Side-chain edits in a minibinder against Arp2/3 complex subunit 5

The target is subunit 5 of the actin-related protein 2/3 complex from Saprolegniaceae, or possibly one domain of it. The complex nucleates branched actin filaments.

Target sequence: MSEEADVRARATRVQQLTMQKKFVEAVAASLENPPVNATSDNIKNANAQTVFAALQACSKADVSNVVQALTPELEDVLMKYLYRGLSIPQNNALLLEWHGHLVTKAGNGCIVRALTDRKLV

Starting sequence of the 64-residue minibinder: SVEVRKMKKILETILSLLENDDEFKELRPYIPELKETEKLAKTDGKKEEKGVSRIIKKLIEGAQ

The site on the target is mostly helical. It includes a stretch from Y83 to S87, a loop at I88 and P89, a stretch from N92 to H99, and another from N108 to T116. The binder has three helices and faces this surface with the first and third. Nothing here has been measured; all structures and outcomes are computed predictions. Each round edits the template, meaning the best binder so far, and is judged against it.

Round 1 makes two edits in helix 3 of the starting design, K to T at position 57 and L to K at position 59. K57 only grazes target S87, and L59 grazes target L115. The predicted effect on binding is to reduce it, and the template stands. The variant cannot be placed on the target with confidence, so contacts offer no explanation and neither edit can be singled out.

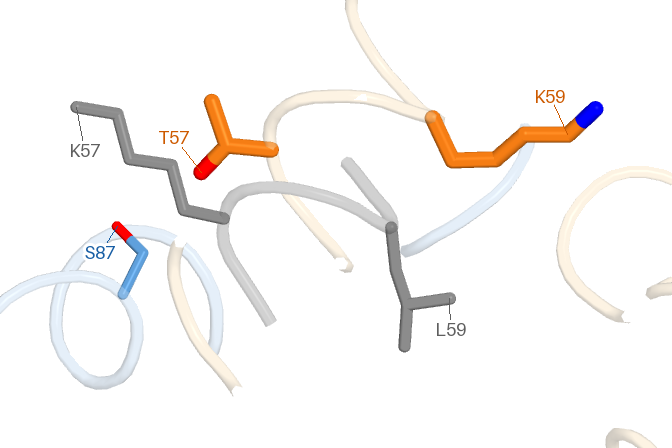
K to T at position 57 and L to K at position 59, laid onto the template's pose near target S87, with old side chains gray, new ones orange and target residues blue. Dashes in these pictures mark polar contacts in a single prediction; the text counts only contacts that most of the models share.

Round 2 changes D to V at position 21, a loop residue at the margin of target V112. The edit makes predicted binding about the same and is not kept. Valine does settle against V112, but this added nonpolar contact seems to be worth little.

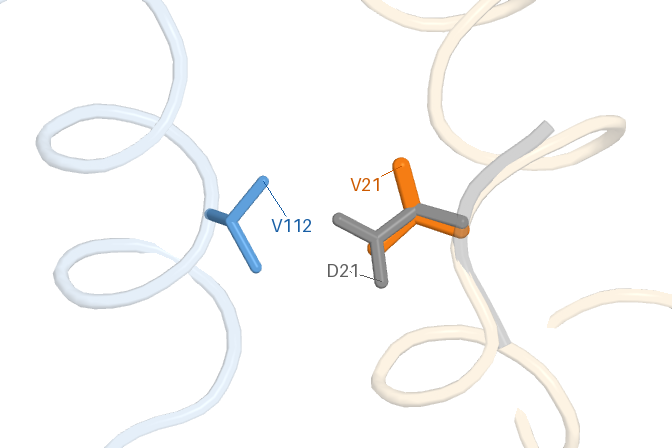
D to V at position 21, with target V112.

Round 3 changes V to F at position 52 in helix 3, where valine has no lasting contact with the target. The variant shows greatly improved predicted binding and becomes the template. F52 rests on target L86. Elsewhere, binder E49 gains a hydrogen bond to target N92, while binder I10 leaves target L96. The likely reason for the gain is reach: the large ring can cover a hydrophobic side chain that valine is too short to meet.

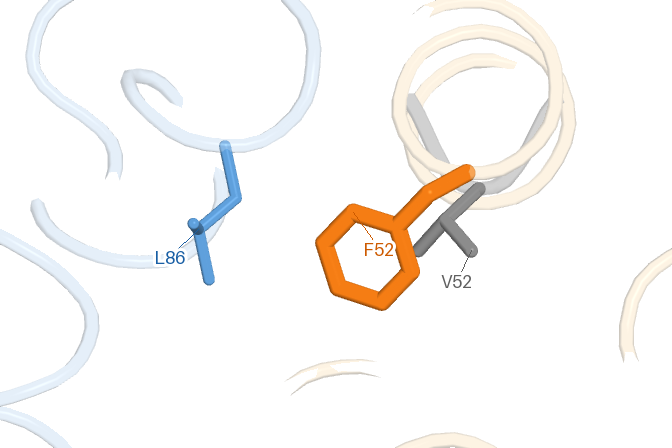
V to F at position 52, with target L86.

Round 4 changes I to T at position 10 in helix 1, where isoleucine lies against target H99. The variant is predicted to lose a great deal of affinity and is dropped. Threonine still meets H99, but binder E3 comes away from target L96. A smaller, more polar residue probably fills this part of the interface less well.

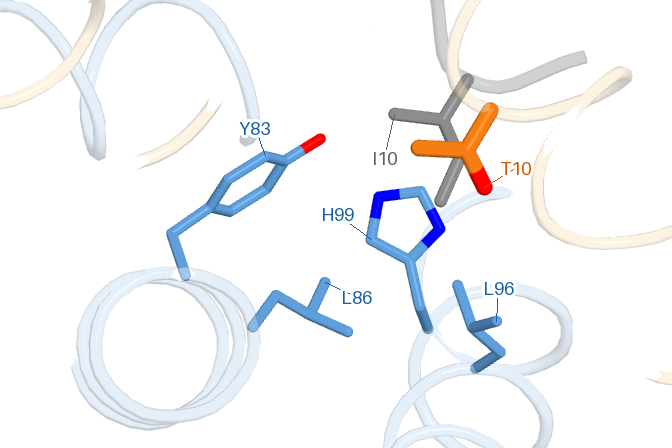
I to T at position 10, with target Y83, L86, L96 and H99.

Round 5 combines M to Y at position 7 with F to Y at position 52. M7, in helix 1, touches target N92 and L96, and F52 touches target L86. What the pair does to modelled binding is reduce it, so neither edit is kept. Y7 meets L86 and L96 and hydrogen bonds to N92, while Y52 has no stable contact and binder E49 loses its own bond to N92. New links from binder K50 and S53 to the target's loop do not compensate. The hydroxyl of Y52 may suit a leucine surface poorly, though either edit could be responsible.

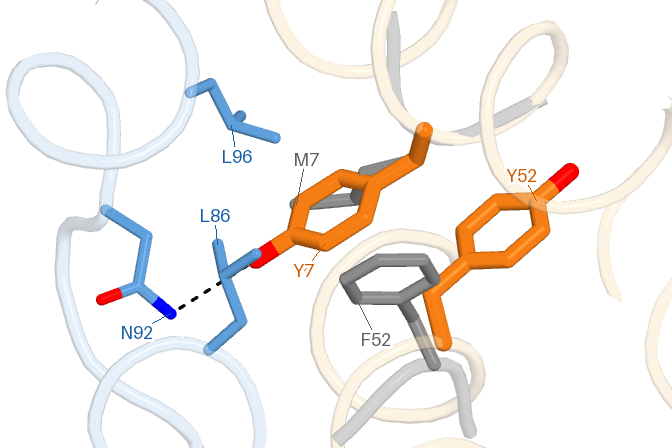
M to Y at position 7 and F to Y at position 52, with target L86, N92 and L96.

Round 6 changes I to E at position 10, the neighbor of target H99. This makes predicted binding far weaker, and isoleucine stays. No reliable bound arrangement emerges. Together with the threonine result, this suggests that the position needs nonpolar bulk, and a carboxylate is costly to take out of water.

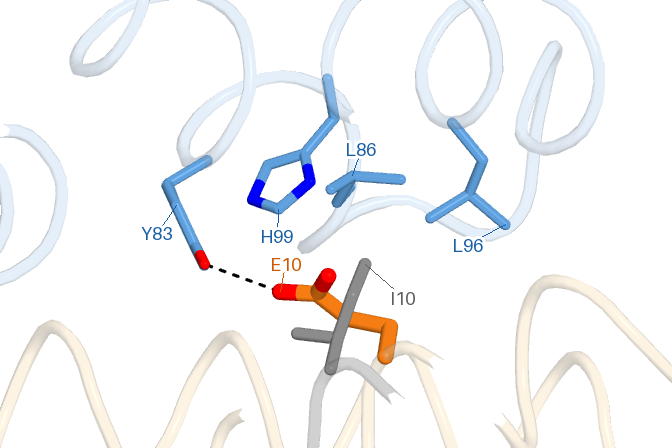
I to E at position 10, with target Y83, L86, L96 and H99.

Round 7 changes S to R at position 53 in helix 3. The serine hydrogen bonds to the backbone of target L86 and nestles against S87, I88 and P89. The variant shows reduced binding in the prediction and is set aside. Arginine keeps those neighbors but lacks the hydrogen bond, and binder E49, I56 and K57 lose their respective links to target N92, L86 and S87. A small hydroxyl side chain probably lets the helix sit closer than arginine allows.

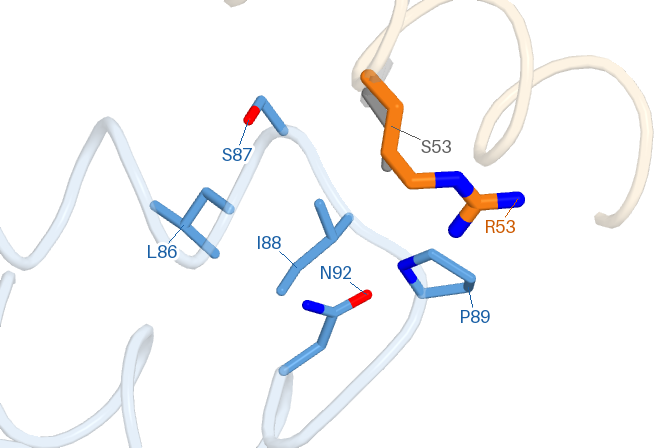
S to R at position 53, with target L86, S87, I88, P89 and N92.

Round 8 changes L to R at position 17 in helix 1, where leucine contacts target N108, I111 and V112. The variant roughly keeps its predicted affinity, and the template is unchanged. Arginine holds N108 and V112 but gives up I111, and binder T13 moves against N108. Its long, flexible carbon stem may stand in for leucine while the charge stays in water.

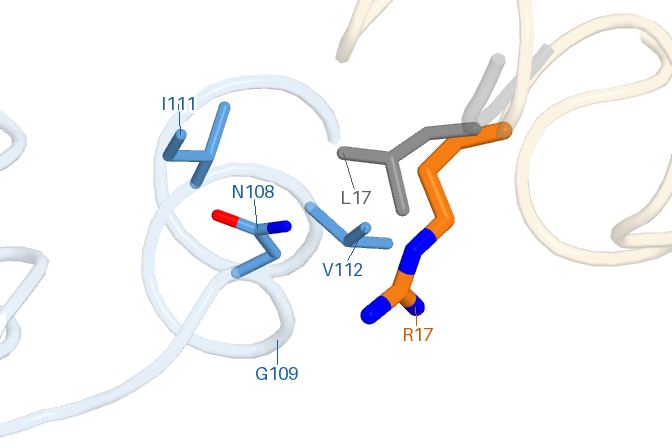
L to R at position 17, with target N108, G109, I111 and V112.

Round 9 changes I to Q at position 56, a helix 3 residue seated on target Y83, L86 and S87. The computed effect is a large reduction in binding, and the edit is discarded. The variant's position on the target is uncertain. Presumably a polar amide is a poor replacement for a hydrocarbon next to an aromatic ring and a leucine.

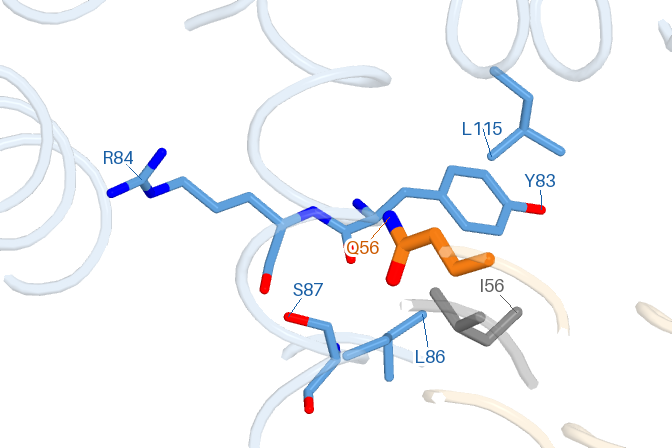
I to Q at position 56, with target Y83, R84, L86, S87 and L115.

Round 10 changes F to L at position 24, a loop residue whose ring spans target V112, L115 and T116. The edit makes predicted binding stronger and joins F52 in the template. Leucine retains only V112, while binder I14 now reaches target Y83. The smaller residue may let helix 1 settle more favorably, even though it touches less of the target itself.

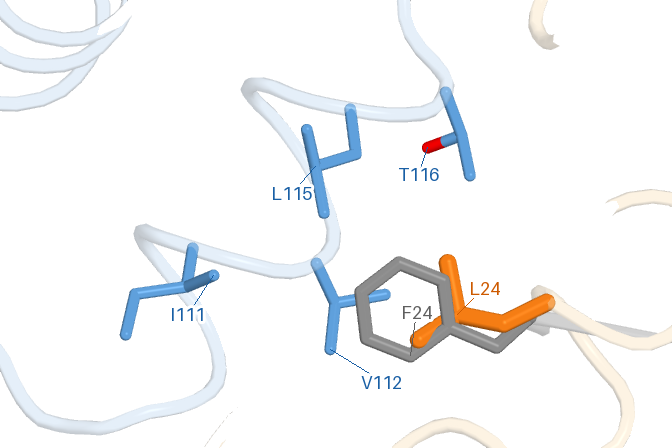
F to L at position 24, with target I111, V112, L115 and T116.

Round 11 changes M to K at position 7, where methionine lies along target N92 and L96. The variant shows sharply reduced predicted binding and is not carried forward. There is no dependable model of its complex, but lysine's compact charge may be unwelcome so close to L96.

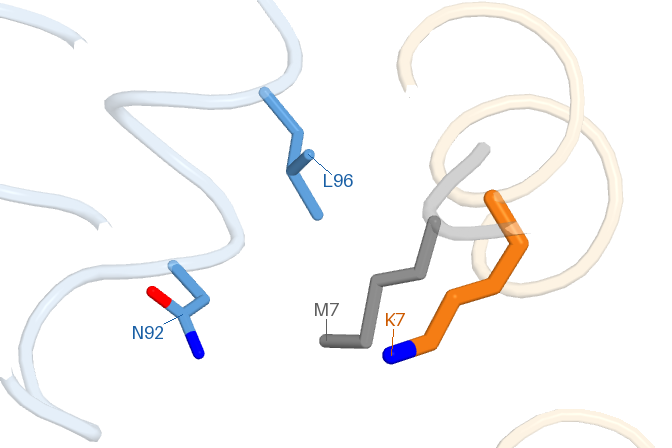
M to K at position 7, laid onto the template's pose, with target N92 and L96.

Round 12 pairs E to I at position 38 in helix 2 with E to F at position 48 in helix 3. Neither glutamate is in regular contact with the target. The variant gains predicted affinity, and both edits enter the template. The new residues do not engage the target either, and binder I14 and E49 let go of target Y83 and N92, respectively. The contacts do not explain the gain. An effect on the binder's own fold is possible, but neither edit can be credited alone.

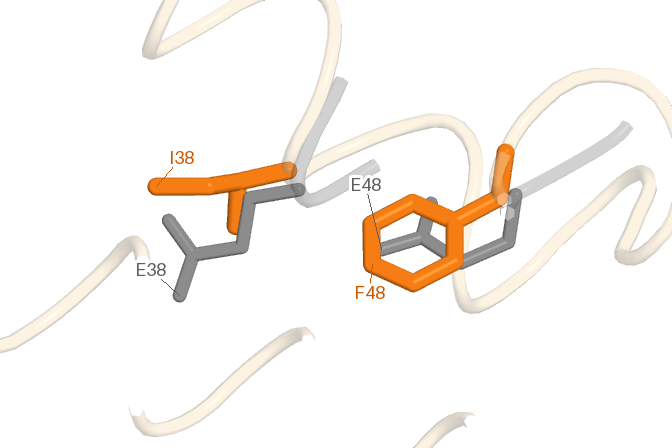
E to I at position 38 and E to F at position 48, with no target residue near enough to draw.

Round 13 changes E to D at position 3, which meets target A93 and L96 from the start of helix 1. This does essentially nothing to predicted binding, so glutamate stays. Aspartate keeps the same partners, suggesting that the exact length of this acidic side chain matters little.

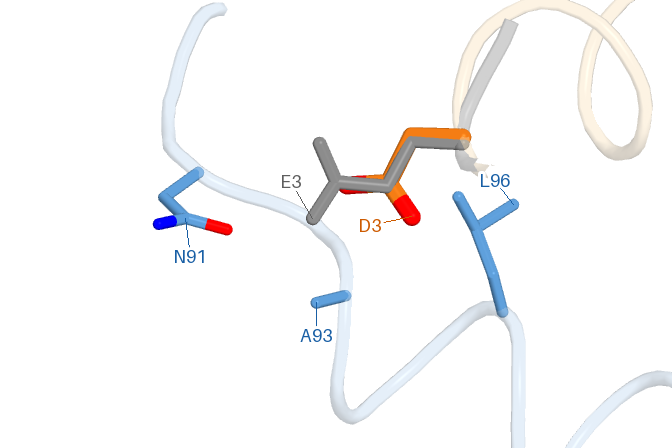
E to D at position 3, with target N91, A93 and L96.

Round 14 makes two helix 1 edits, T to I at position 13 and L to Y at position 17. T13 brushes target N108 and I111, while L17 sits on both and on V112. The pair makes modelled binding much weaker and is rejected. I13 meets N108, and Y17 meets N108 and V112. Binder I10, I14 and S53 gain contacts, but E23 loses target V112 and I56 loses target L86. The added bulk may shift the binder across the site, although the share of each edit is unknown.

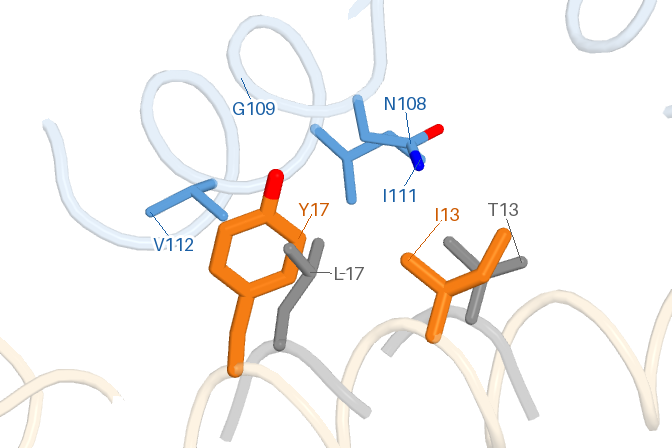
T to I at position 13 and L to Y at position 17, with target N108, G109, I111 and V112.

Round 15 changes Q to T at position 64, the binder's C-terminal residue, which has no persistent target contact in this template. The variant shows about the same predicted binding and is not adopted. Threonine finds no steady partner either, as might be expected at a loose chain end.

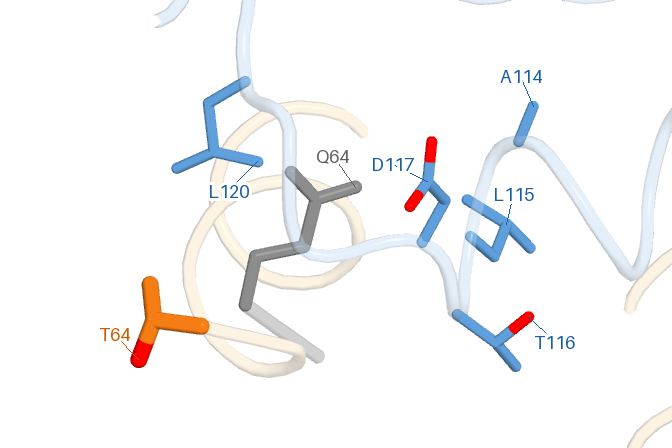
Q to T at position 64, with target A114, L115, T116, D117 and L120.

Round 16 combines L to F at position 17 with L to I at position 27. L17 rests on target N108, I111 and V112, and L27, in helix 2, skims target L115. The variant loses predicted affinity, and both leucines stay. F17 keeps N108 and V112, while I27 only skims target T116. Binder I10 and I14 gain target Y83 and L115, respectively, but E23 again leaves V112. The resemblance to round 14 suggests that a rigid ring fits poorly at position 17, though neither round tests it alone.

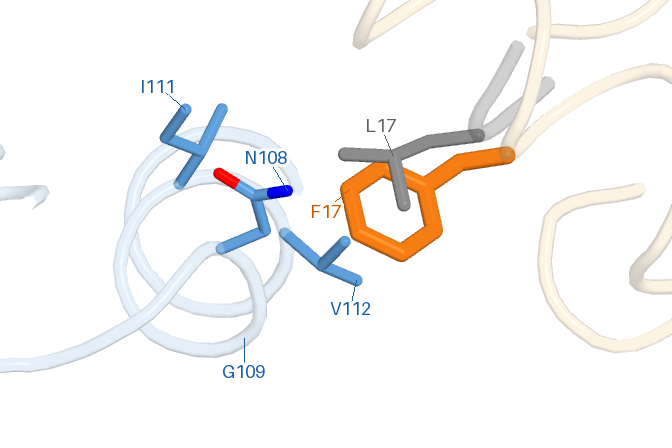
L to F at position 17, with target N108, G109, I111 and V112.

Round 17 changes D to N at position 21, in light contact with target V112. The predicted effect on binding is negligible, and aspartate remains. Asparagine has no stable target contact, though binder L24 picks up target T116. As with valine, removing the charge here appears to matter little.

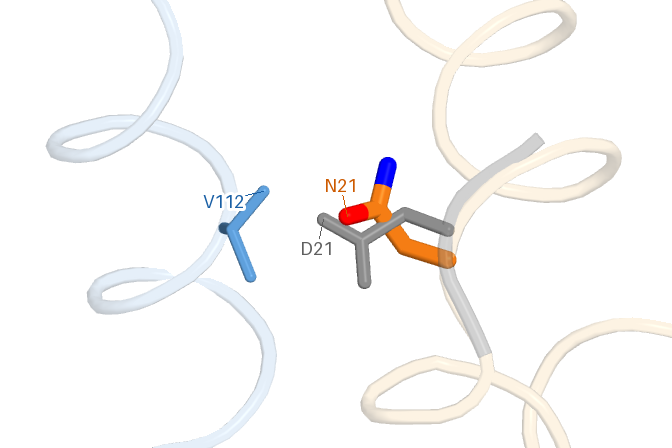
D to N at position 21, with target V112.

Round 18 pairs M to R at position 7 with Q to K at position 64. In this template M7 touches target L96, and Q64 has no regular partner. The edits leave predicted binding much as it was and are not kept. R7 still lies on L96, K64 grazes target R118, and binder S53 gains a hydrogen bond to the backbone of target I88. Positive charge alone therefore seems not to explain round 11. Arginine may carry its more diffuse charge past L96, although K64 could be masking a cost.

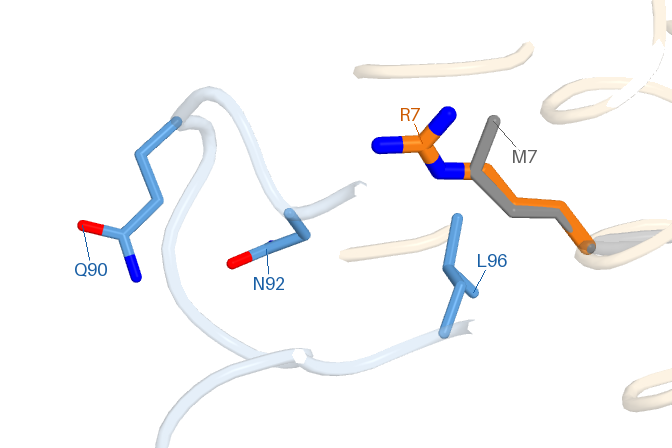
M to R at position 7, with target Q90, N92 and L96.

Round 19 changes L to D at position 17, over target N108, I111 and V112. The variant shows greatly reduced predicted binding, and leucine is retained. Aspartate scarcely reaches N108 and V112, and binder E23 loses V112, although I14 gains target L115. Unlike arginine, aspartate has no long carbon stem, so it probably leaves the hydrophobic patch uncovered while holding a charge beside it.

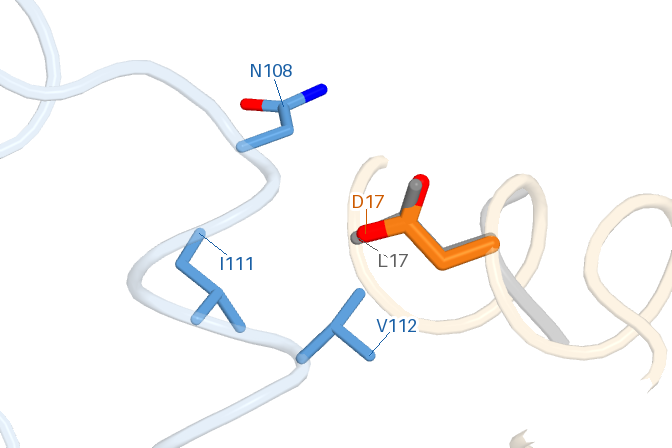
L to D at position 17, with target N108, I111 and V112.

The best design overall is the template from round 12. It carries V to F at position 52, F to L at position 24, E to I at position 38 and E to F at position 48. It is predicted to bind far better than the start, and its interface is modelled with confidence.

Final sequence: SVEVRKMKKILETILSLLENDDELKELRPYIPELKETIKLAKTDGKKFEKGFSRIIKKLIEGAQ

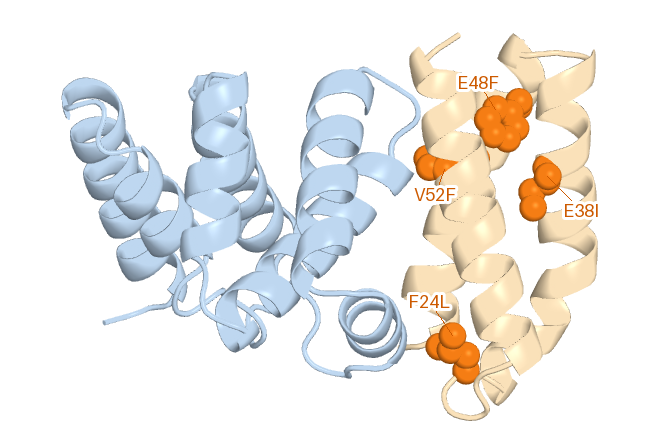
The whole final complex, with the target pale blue, the binder pale orange and the side chains that differ from the start as orange spheres.

The predictions favor a binder whose helix 3 covers target Y83 and L86 with hydrophobic side chains: phenylalanine at position 52 and isoleucine at 56, supported by the untested I60. Beside them, position 53 is best kept as a small serine that can hydrogen bond to the target's backbone. On helix 1, they favor isoleucine at position 10 against target H99, a long side chain such as methionine at 7 over target L96, and leucine at 17 on target N108, I111 and V112, where arginine is also tolerated. At loop position 24, leucine is preferred to phenylalanine. I38 and F48 help as a pair without steady target contact, while positions 3, 21 and 64 seem indifferent to the replacements tried.

The predictions argue against polar or acidic residues at position 10, glutamine at 56, arginine at 53, lysine at 7 and aspartate at 17. Less certainly, because the evidence comes from paired edits, they also disfavor aromatic rings at 17 and tyrosines at 7 and 52 together.